The target is the putative ABC transporter ATP-binding protein YlmA, from Bacilli.

Target sequence: MEKVLSLSNIIWRRNGDTILDNISFEVNPGEQWAVLGLNGAGKTSLLDIIMGYNYPTAGSASVIGTEFGRASLPEMRKRIGYVSSSLDKFHETLNRETGLNIILSGKFSSFGIYRDIDEETKKHAEQLLNDLNLNHLADRTYNTFSQGERRRILIGRALMGQPELLILDEPCSGLDIRAREDVLKIVNRIPEEERHLLYVTHHIEELTGAITHVLLIKDGRIVAAGPKGEVLTGSLLSDTYKTPVKVYFENERPWLVIDDVEGNNE

Starting minibinder sequence: GLERVLEVYQLAVAAVLAGEPFDPDAYPDVKRDYPQLFRRLKHFMDGVAQGDPAIRHYVIMMLEKTIDELKEEIRRRQ

Folding the sequences together gives this model.
Amino acid sequence: MEKVLSLSNIIWRRNGDTILDNISFEVNPGEQWAVLGLNGAGKTSLLDIIMGYNYPTAGSASVIGTEFGRASLPEMRKRIGYVSSSLDKFHETLNRETGLNIILSGKFSSFGIYRDIDEETKKHAEQLLNDLNLNHLADRTYNTFSQGERRRILIGRALMGQPELLILDEPCSGLDIRAREDVLKIVNRIPEEERHLLYVTHHIEELTGAITHVLLIKDGRIVAAGPKGEVLTGSLLSDTYKTPVKVYFENERPWLVIDDVEGNNE
Amino acid sequence: GLERVLEVYQLAVAAVLAGEPFDPDAYPDVKRDYPQLFRRLKHFMDGVAQGDPAIRHYVIMMLEKTIDELKEEIRRRQ
């Protein structure tokens, strides 16, 4: 049985400071994981390890069948998709590109080298736009898209690359409630037998039907990891967020309420 | 030729992975002969210089993909 991710006893230090402190984390086929924690908890450093940009100081890592130190990390990264809300401003160079061209760019990194797009690739891009209900963006340019439309088309672009692992880094950041819900509808359609999701956020209400498991990280250490319903408790989230909270599920969706009463953790 | 652009992109991705600066303007031959590939490299390096980890992640992936595309095109022309 092949693991999608296997991190064993990961330690990562920078300038003498321990940033990740003994992280063990496994993702099995069929598990769709979210990573929750405060800013500064180690989420970015964990992603750097997973993507092979930083080698762990100690421990071992295997990501989508690539064993670190024994296989090509650049080849591994071709099979990973990455979307972050932080890239919105960086992508202003797309302002005059149509939605269709943006989707197509997910398969090809450079339109300036070679642009002989075969019919199969074009059909795939059109099918993806249809499947994600983004057809209305196909002939419009990026500069006319709302922030929510931009986020959704960039997720579509990442999917065009047919990743085995799709990392969504704060994908709902900056969105109003309607735009967030539209993004989450797309996210719920991402999981497939050969495609796994790693969803990084600090908002538990974003963990809808697609997410099966949760990793809670605090100060470079795992607080808890496991099935969503077992991990998302008032007690564990209060520890993770360093503030008293209560958690409840409504229609299998988790919700968080701030609990201002000292010592009243669930 | 394209071999030179490939070499420069490989130097760029190595610098980004090492956390070292990389200056595309040190390669005026690439700017002259392949202006679109040069402008894209410049955009990527300017982005990395901002210090945002998400931009760094994205740029590494795009540089590596461009390197693969350059290798394929060089092979196709041989």
């Amino acid at each position: 049985m092949e693991k999608v991710l296997s991190l064993s006893n990961i330690i990562w230090r920078r300038n003498g400071d321990t940033i990740l402190d003994n992280i063990s984390f496994e993702v099995n086929p069929g598990e769709q994981w979210a990573v929750l924690g405060l800013n500064g908890a180690g989420k970015t450093s964990l992603l750097d390890i997973i993507m092979g940009y930083n080698y762990p100081t100690a421990g071992s890592a295997s990501v989508i069948g690539t064993e670190f130190g024994r296989a090509s990390l650049p080849e591994m990264r071709k099979r990973i998709g990455y979307v972050s809300s932080s890239l919105d401003k960086f992508h202003e160079t797309l302002n005059r590109e149509t939605g269709l061209n943006i989707i197509l760019s997910g398969k090809f990194s450079s339109f300036g080298i070679y642009r002989d797009i075969d019919e199969e690739t074009k059909k795939h891009a059109e099918q993806l736009l249809n499947d994600l209900n983004l057809n209305h963006l196909a002939d419009r340019t990026y500069n006319t898209f709302s922030q929510g439309e931009r986020r959704r088309i960039l997720i579509g672009r990442a999917l065009m690359g047919q990743p085995e692992l799709l990392i969504l880094d704060e994908p709902c950041s900056g969105l109003d409630i309607r735009a967030r819900e539209d993004v989450l509808k797309i996210v719920n359609r991402i999981p497939e037998e050969e495609r796994h999701l790693l969803y990084v956020t600090h908002h538990i209400e974003e963990l809808t039907g697609a997410i099966t498991h949760v990793l809670l990280i605090k100060d470079g250490r795992i607080v808890a990891a496991g099935p969503k319903g077992e991990v998302l408790t008032g007690s564990l989230l209060s520890d993770t967020y360093k503030t008293p909270v209560k958690v409840y599920f409504e229609n299998e969706r988790p919700w968080l309420v701030i609990d201002d009463v000292e010592g009243n953790n669930e | 030729g394209l071999e030179r652009v490939l070499e420069v992109y490989q130097l760029a991705v190595a610098a980004v992975l090492a956390g070292e600066p990389f200056d595309p303007d040190a390669y005026p031959d690439v700017k002259r002969d392949y202006p679109q590939l040069f402008r894209r490299l410049k955009h990527f390096m300017d982005g990395v210089a901002q210090g945002d980890p998400a931009i760094r992640h994205y740029v590494i992936m795009m540089l590596e993909k461009t390197i693969d595309e350059l290798k394929e095109e060089i092979r196709r022309r041989q």

All the structures and binding outcomes that follow are predicted by computation, and none has been measured.

The first candidate carries M62E and K65Q, both in the binder's fourth helix, and it ranks better than the starting design. Met62 lies against the target's Ser109, whereas Glu62 forms a salt bridge with the target's Arg157. At binder position 65, glutamine keeps lysine's contact with Ser109, gives up the one with Phe108, and moves its hydrogen bond from the backbone of the target's Gly106 to that of Lys107. Adding a negative charge and removing a positive one plausibly suits a patch that holds Arg157 and Lys107, though the gain cannot be assigned to either mutation alone. This candidate becomes the parent sequence.

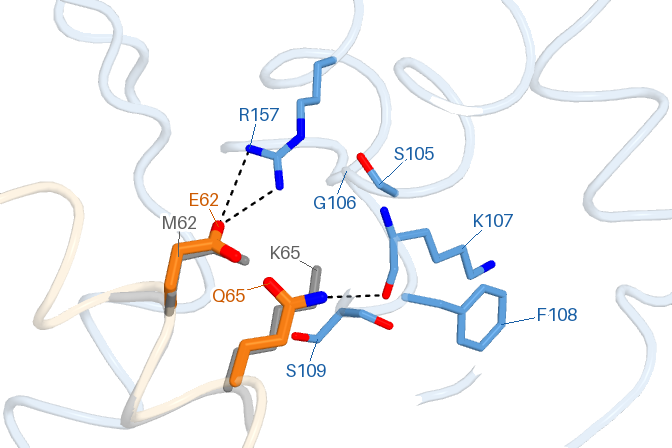
M62E and K65Q beside the target's Gly106 to Ser109 and Arg157, with old side chains in gray, new ones in orange and target residues in blue. Throughout, dashed lines are the polar contacts of just the one model drawn; the description keeps to bonds found in a majority of the models.

L17F, in the first helix, leaves predicted binding about the same. The binder's Leu17 only grazes the target's Tyr53 and Arg77, while Phe17 rests more fully against Tyr53. Aromatic rings often pair well, but this contact appears to add little, and the parent sequence keeps its leucine.

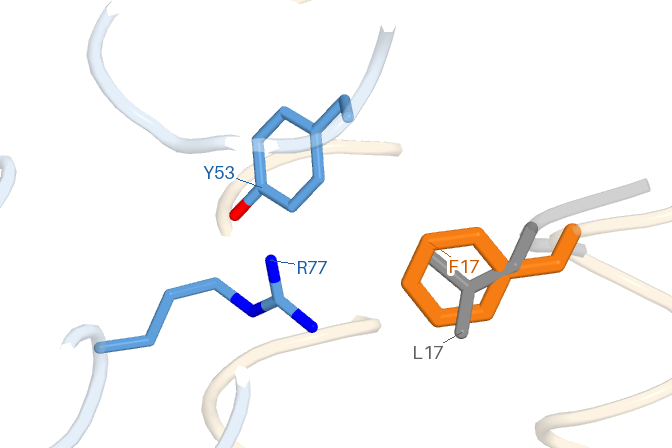
L17F with the target's Tyr53 and Arg77.

With R40L, in the third helix, the candidate is a poorer predicted binder. The binder's Arg40 hydrogen-bonds to Ser109 and Ser110 in a target loop. Leucine has no polar side-chain group to do this and finds no lasting contact. Elsewhere, the binder's Gln65 gains contacts with the target's Phe108, and its His57 loses touch with the target's Met51. The lost serine bonds may explain the drop in this setting, and the mutation is discarded.

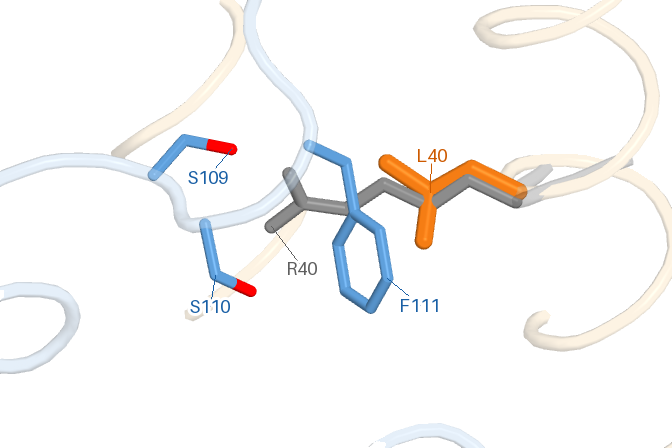
R40L with the target's Ser109, Ser110 and Phe111.

Combining R56E and L70Y in the fourth helix is predicted to destabilize the complex. The binder's Arg56 brushes the target's Tyr53, but Glu56 has no stable partner. Tyr70 settles against the target's Phe111, which Leu70 scarcely reaches, while the binder's Ala54 loses contact with the target's Leu87. One possibility is that glutamate is unwelcome in a part of the helix that faces the target's acidic Asp48, but the two effects cannot be separated. Neither mutation is kept.

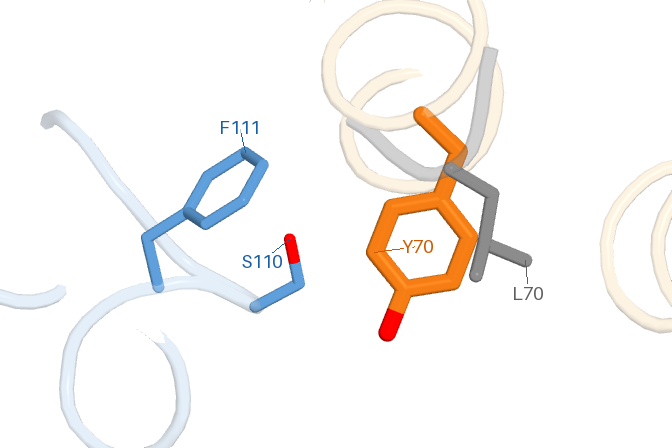
L70Y with the target's Ser110 and Phe111.

The next candidate pairs R40K with Y58A and ranks about level with the parent sequence. Lys40 only skims the target loop to which Arg40 hydrogen-bonds. In the fourth helix, Tyr58 lies against the target's Leu87, Phe90 and His91 and hydrogen-bonds to Arg157, whereas Ala58 retains only Leu87. The binder's Ala54 and Ile55 also lose contact with Leu87. The contacts do not explain why so much can be removed at no apparent cost. The parent sequence stays as it is.

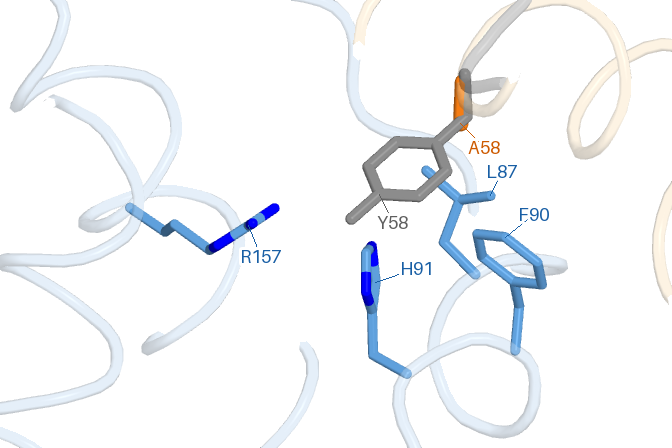
Y58A with the target's Leu87, Phe90, His91 and Arg157.

E62G together with E64L is expected to give a much weaker binder. Gly62 has no side chain to reach the target's Arg157, and glycine also tends to loosen a helix. The binder's Glu64 touches the target's Pro74 and forms a salt bridge with Arg77, while Leu64 merely leans on Arg77. Hydrogen bonds from the binder's His57 to the target's Tyr82 and from its Gln65 to the Lys107 backbone disappear too. Stripping acidic partners from these arginines is a likely cause, although the share of each mutation is unknown. Both are dropped.

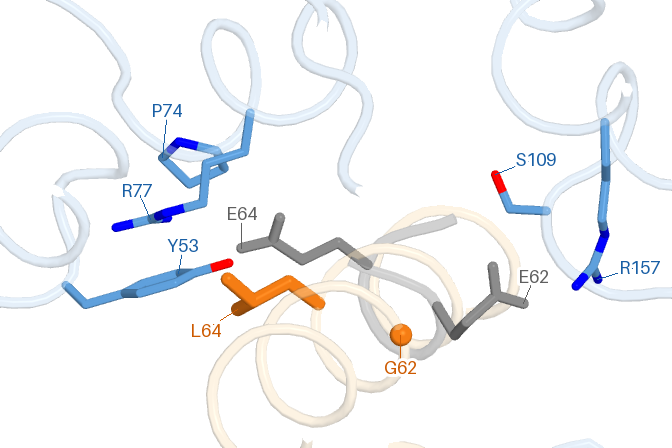
E62G and E64L with the target's Pro74, Arg77, Ser109 and Arg157.

A candidate with I55Y and D68Q, again in the fourth helix, ranks far worse. The binder's Ile55 fits against the target's Leu87 and Phe90, but the bulkier Tyr55 meets only Phe90, and the binder's His43 and Phe44 lose their hold on that ring. Gln68 still hydrogen-bonds to the target's Lys78, without the charge pairing that Asp68 provides. New contacts elsewhere, including a salt bridge from the binder's Asp52 to the target's Lys89, do not make up the difference. Crowding around Phe90, the lost charge or both could be responsible, and the parent sequence is retained.

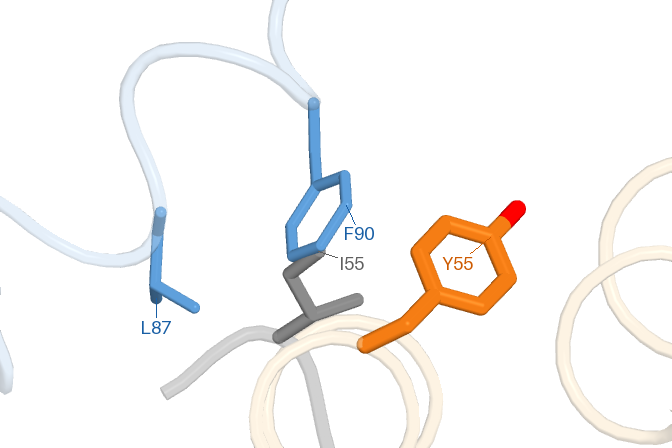
I55Y with the target's Leu87 and Phe90.

L17Y with E64R is predicted to bind much worse. The binder's Tyr17 gains a hydrogen bond to the target's Arg77, but Arg64 keeps only the Pro74 contact and puts a positive charge where Glu64 pairs with that same arginine. The binder's His57 also loses its bond to the target's Tyr82, and its Met61 leaves the target's Met51. Both candidates that replace Glu64 fare very poorly, which suggests that the acid matters, though each carries a second mutation. This pair is set aside.

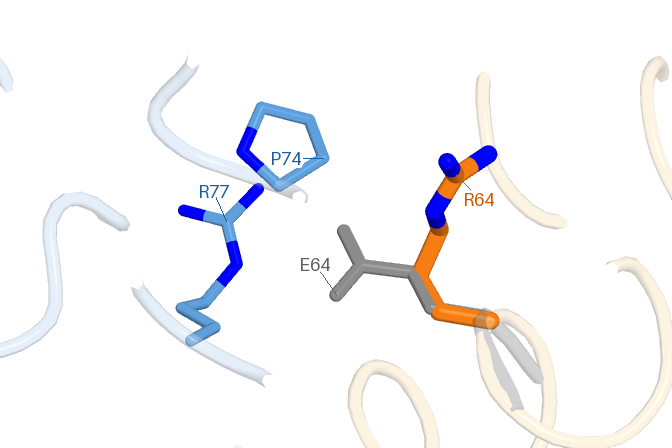
E64R with the target's Pro74 and Arg77.

H57F, in the fourth helix, is predicted to stabilize the complex. The binder's His57 hydrogen-bonds to the target's Asp48 and Tyr82 and touches Met51, Tyr53 and Tyr82. Phe57 gives up those side-chain hydrogen bonds but keeps the backbone bond to Tyr53, and its packing extends to the target's Thr44, Leu47 and Asp48. Meanwhile, the binder's Arg56 forms a salt bridge with Asp48. The larger ring seems to fill this mostly nonpolar pocket better, while its neighbor takes over as the partner of the acid. This candidate is the new parent sequence.

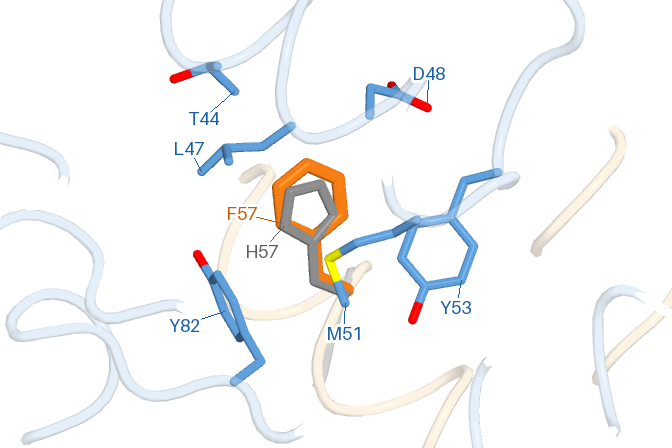
H57F among the target's Thr44, Leu47, Asp48, Met51, Tyr53 and Tyr82.

T66V makes no real difference to the ranking. In the binder's fourth helix, Thr66 only just reaches the target's Ser109, and the similarly sized Val66 is just as loosely placed near Ser109 and Ser110. The hydroxyl apparently contributes little here, and the mutation is not adopted.

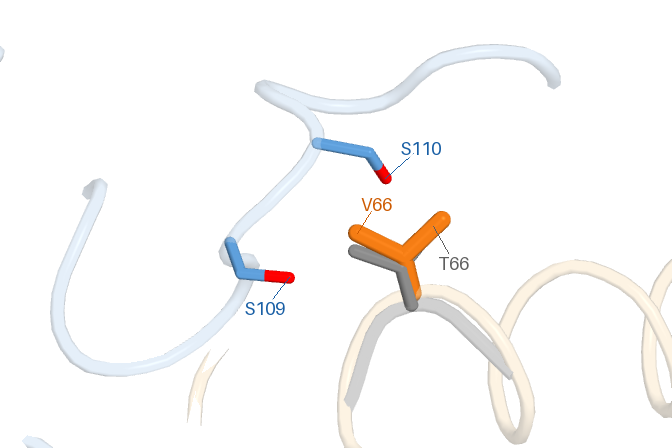
T66V with the target's Ser109 and Ser110.

F57L yields a poorer predicted binder. Of the pocket that surrounds the binder's Phe57, Leu57 contacts only the target's Tyr82, and the salt bridge between the binder's Arg56 and the target's Asp48 is lost. New contacts from the binder's Met61 to Tyr82 and from its Glu73 to the target's Ile113 do not compensate. Being hydrophobic is evidently not enough, and leucine probably lacks the reach to fill the site. Phe57 stays.

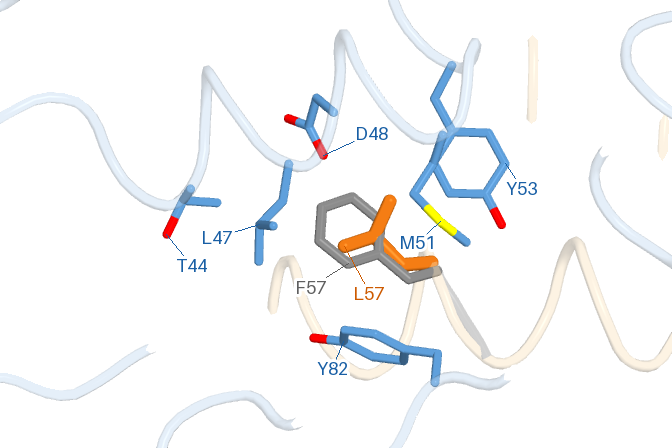
F57L among the target's Thr44, Leu47, Asp48, Met51, Tyr53 and Tyr82.

Q36K and F57R together are predicted to bind about as well as the parent sequence. In the third helix, Gln36 hardly meets the target's Gly112, and Lys36 has no consistent contact. Like phenylalanine, Arg57 lies along the target's Leu47, Met51, Tyr53 and Tyr82. It also hydrogen-bonds to Tyr82 and the Thr44 backbone and forms salt bridges with Asp48 and Asp169, while the binder's Arg56 lets go of Asp48. A long side chain with a flat, charged tip may thus stand in for the ring, with its polar bonds offsetting the cost of burying a charge. With no gain, neither mutation is carried forward.

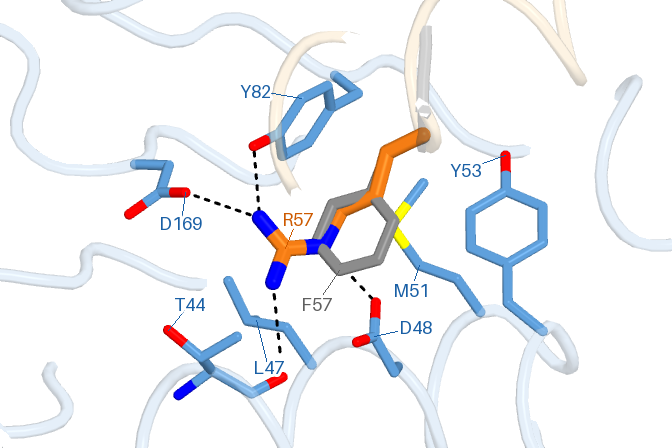
F57R among the target's Thr44, Leu47, Asp48, Met51, Tyr53, Tyr82 and Asp169.

R40L, now made in the parent sequence that contains Phe57, ranks about the same. Here the binder's Arg40 bonds only to the backbone of the target's Ser109. Leu40 again finds no lasting partner, and the binder's Ala54 slips away from the target's Leu87. Arginine is less engaged with the loop in this background, which may be why the same mutation costs less than before. Arg40 is retained.

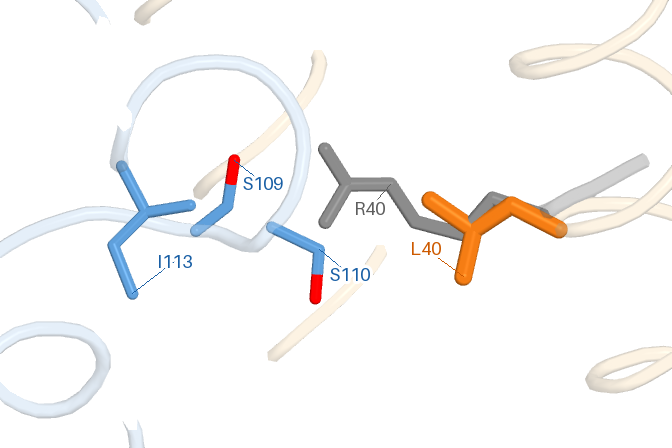
R40L with the target's Ser109, Ser110 and Ile113.

With I60V, in the fourth helix, predicted binding is essentially unchanged. The binder's Ile60 rests on the target's Tyr53, and Val60 keeps that contact while also touching Arg77. The binder's Met61 gains contacts with the target's Ile80 and Tyr82. Either branched hydrophobic residue appears to serve, so the parent sequence stands.

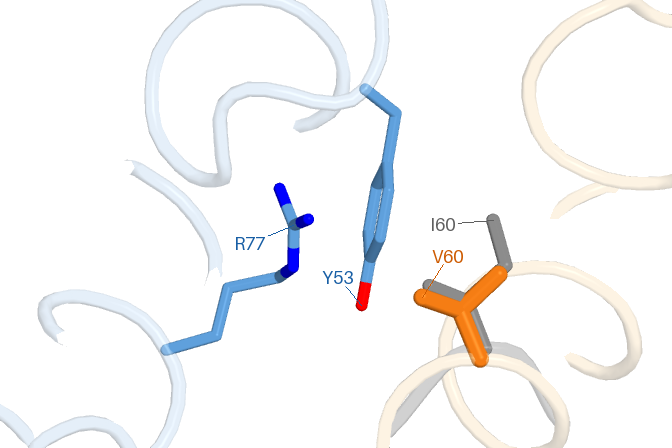
I60V with the target's Tyr53 and Arg77.

The best design overall is the H57F candidate, which also carries M62E and K65Q. It ranks better than the starting design, and its interface is predicted with confidence.

Final sequence: GLERVLEVYQLAVAAVLAGEPFDPDAYPDVKRDYPQLFRRLKHFMDGVAQGDPAIRFYVIMELEQTIDELKEEIRRRQ

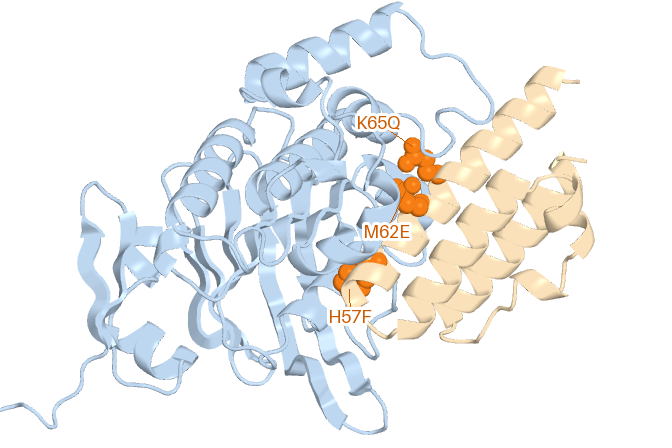
The whole final complex, with the target in pale blue, the binder in pale orange and the side chains that differ from the start as orange spheres.

Against YlmA, the predictions favor a binder whose fourth helix carries most of the interface. The clearest preference is at binder position 57, for a large side chain that fills the pocket lined by the target's Thr44, Leu47, Asp48, Met51, Tyr53 and Tyr82. Phenylalanine ranks above histidine and leucine, and arginine looks like a workable alternative. A nearby positive charge, from the binder's Arg56 or from position 57 itself, suits Asp48.

Further along the helix, the predictions favor acids at binder positions 64 and 68, facing the target's Arg77 and Lys78, and the compact, hydrophobic Ile55 against the target's Leu87 and Phe90, a ring that the binder's His43 and Phe44 also contact. This evidence comes from paired mutations. Glu62 and Gln65 are likewise favored as a pair, although the final model keeps the bond from Gln65 to the target's Lys107 backbone and does not show the Glu62 salt bridge.

Binder positions 17, 60 and 66 tolerate conservative changes, Tyr58 seems less essential than its contacts suggest, and the value of Arg40 depends on the background. The predictions argue against underfilling the pocket at position 57 and, less directly, against removing or reversing the charges that face the target's basic residues, placing an acid near Asp48, or crowding Phe90.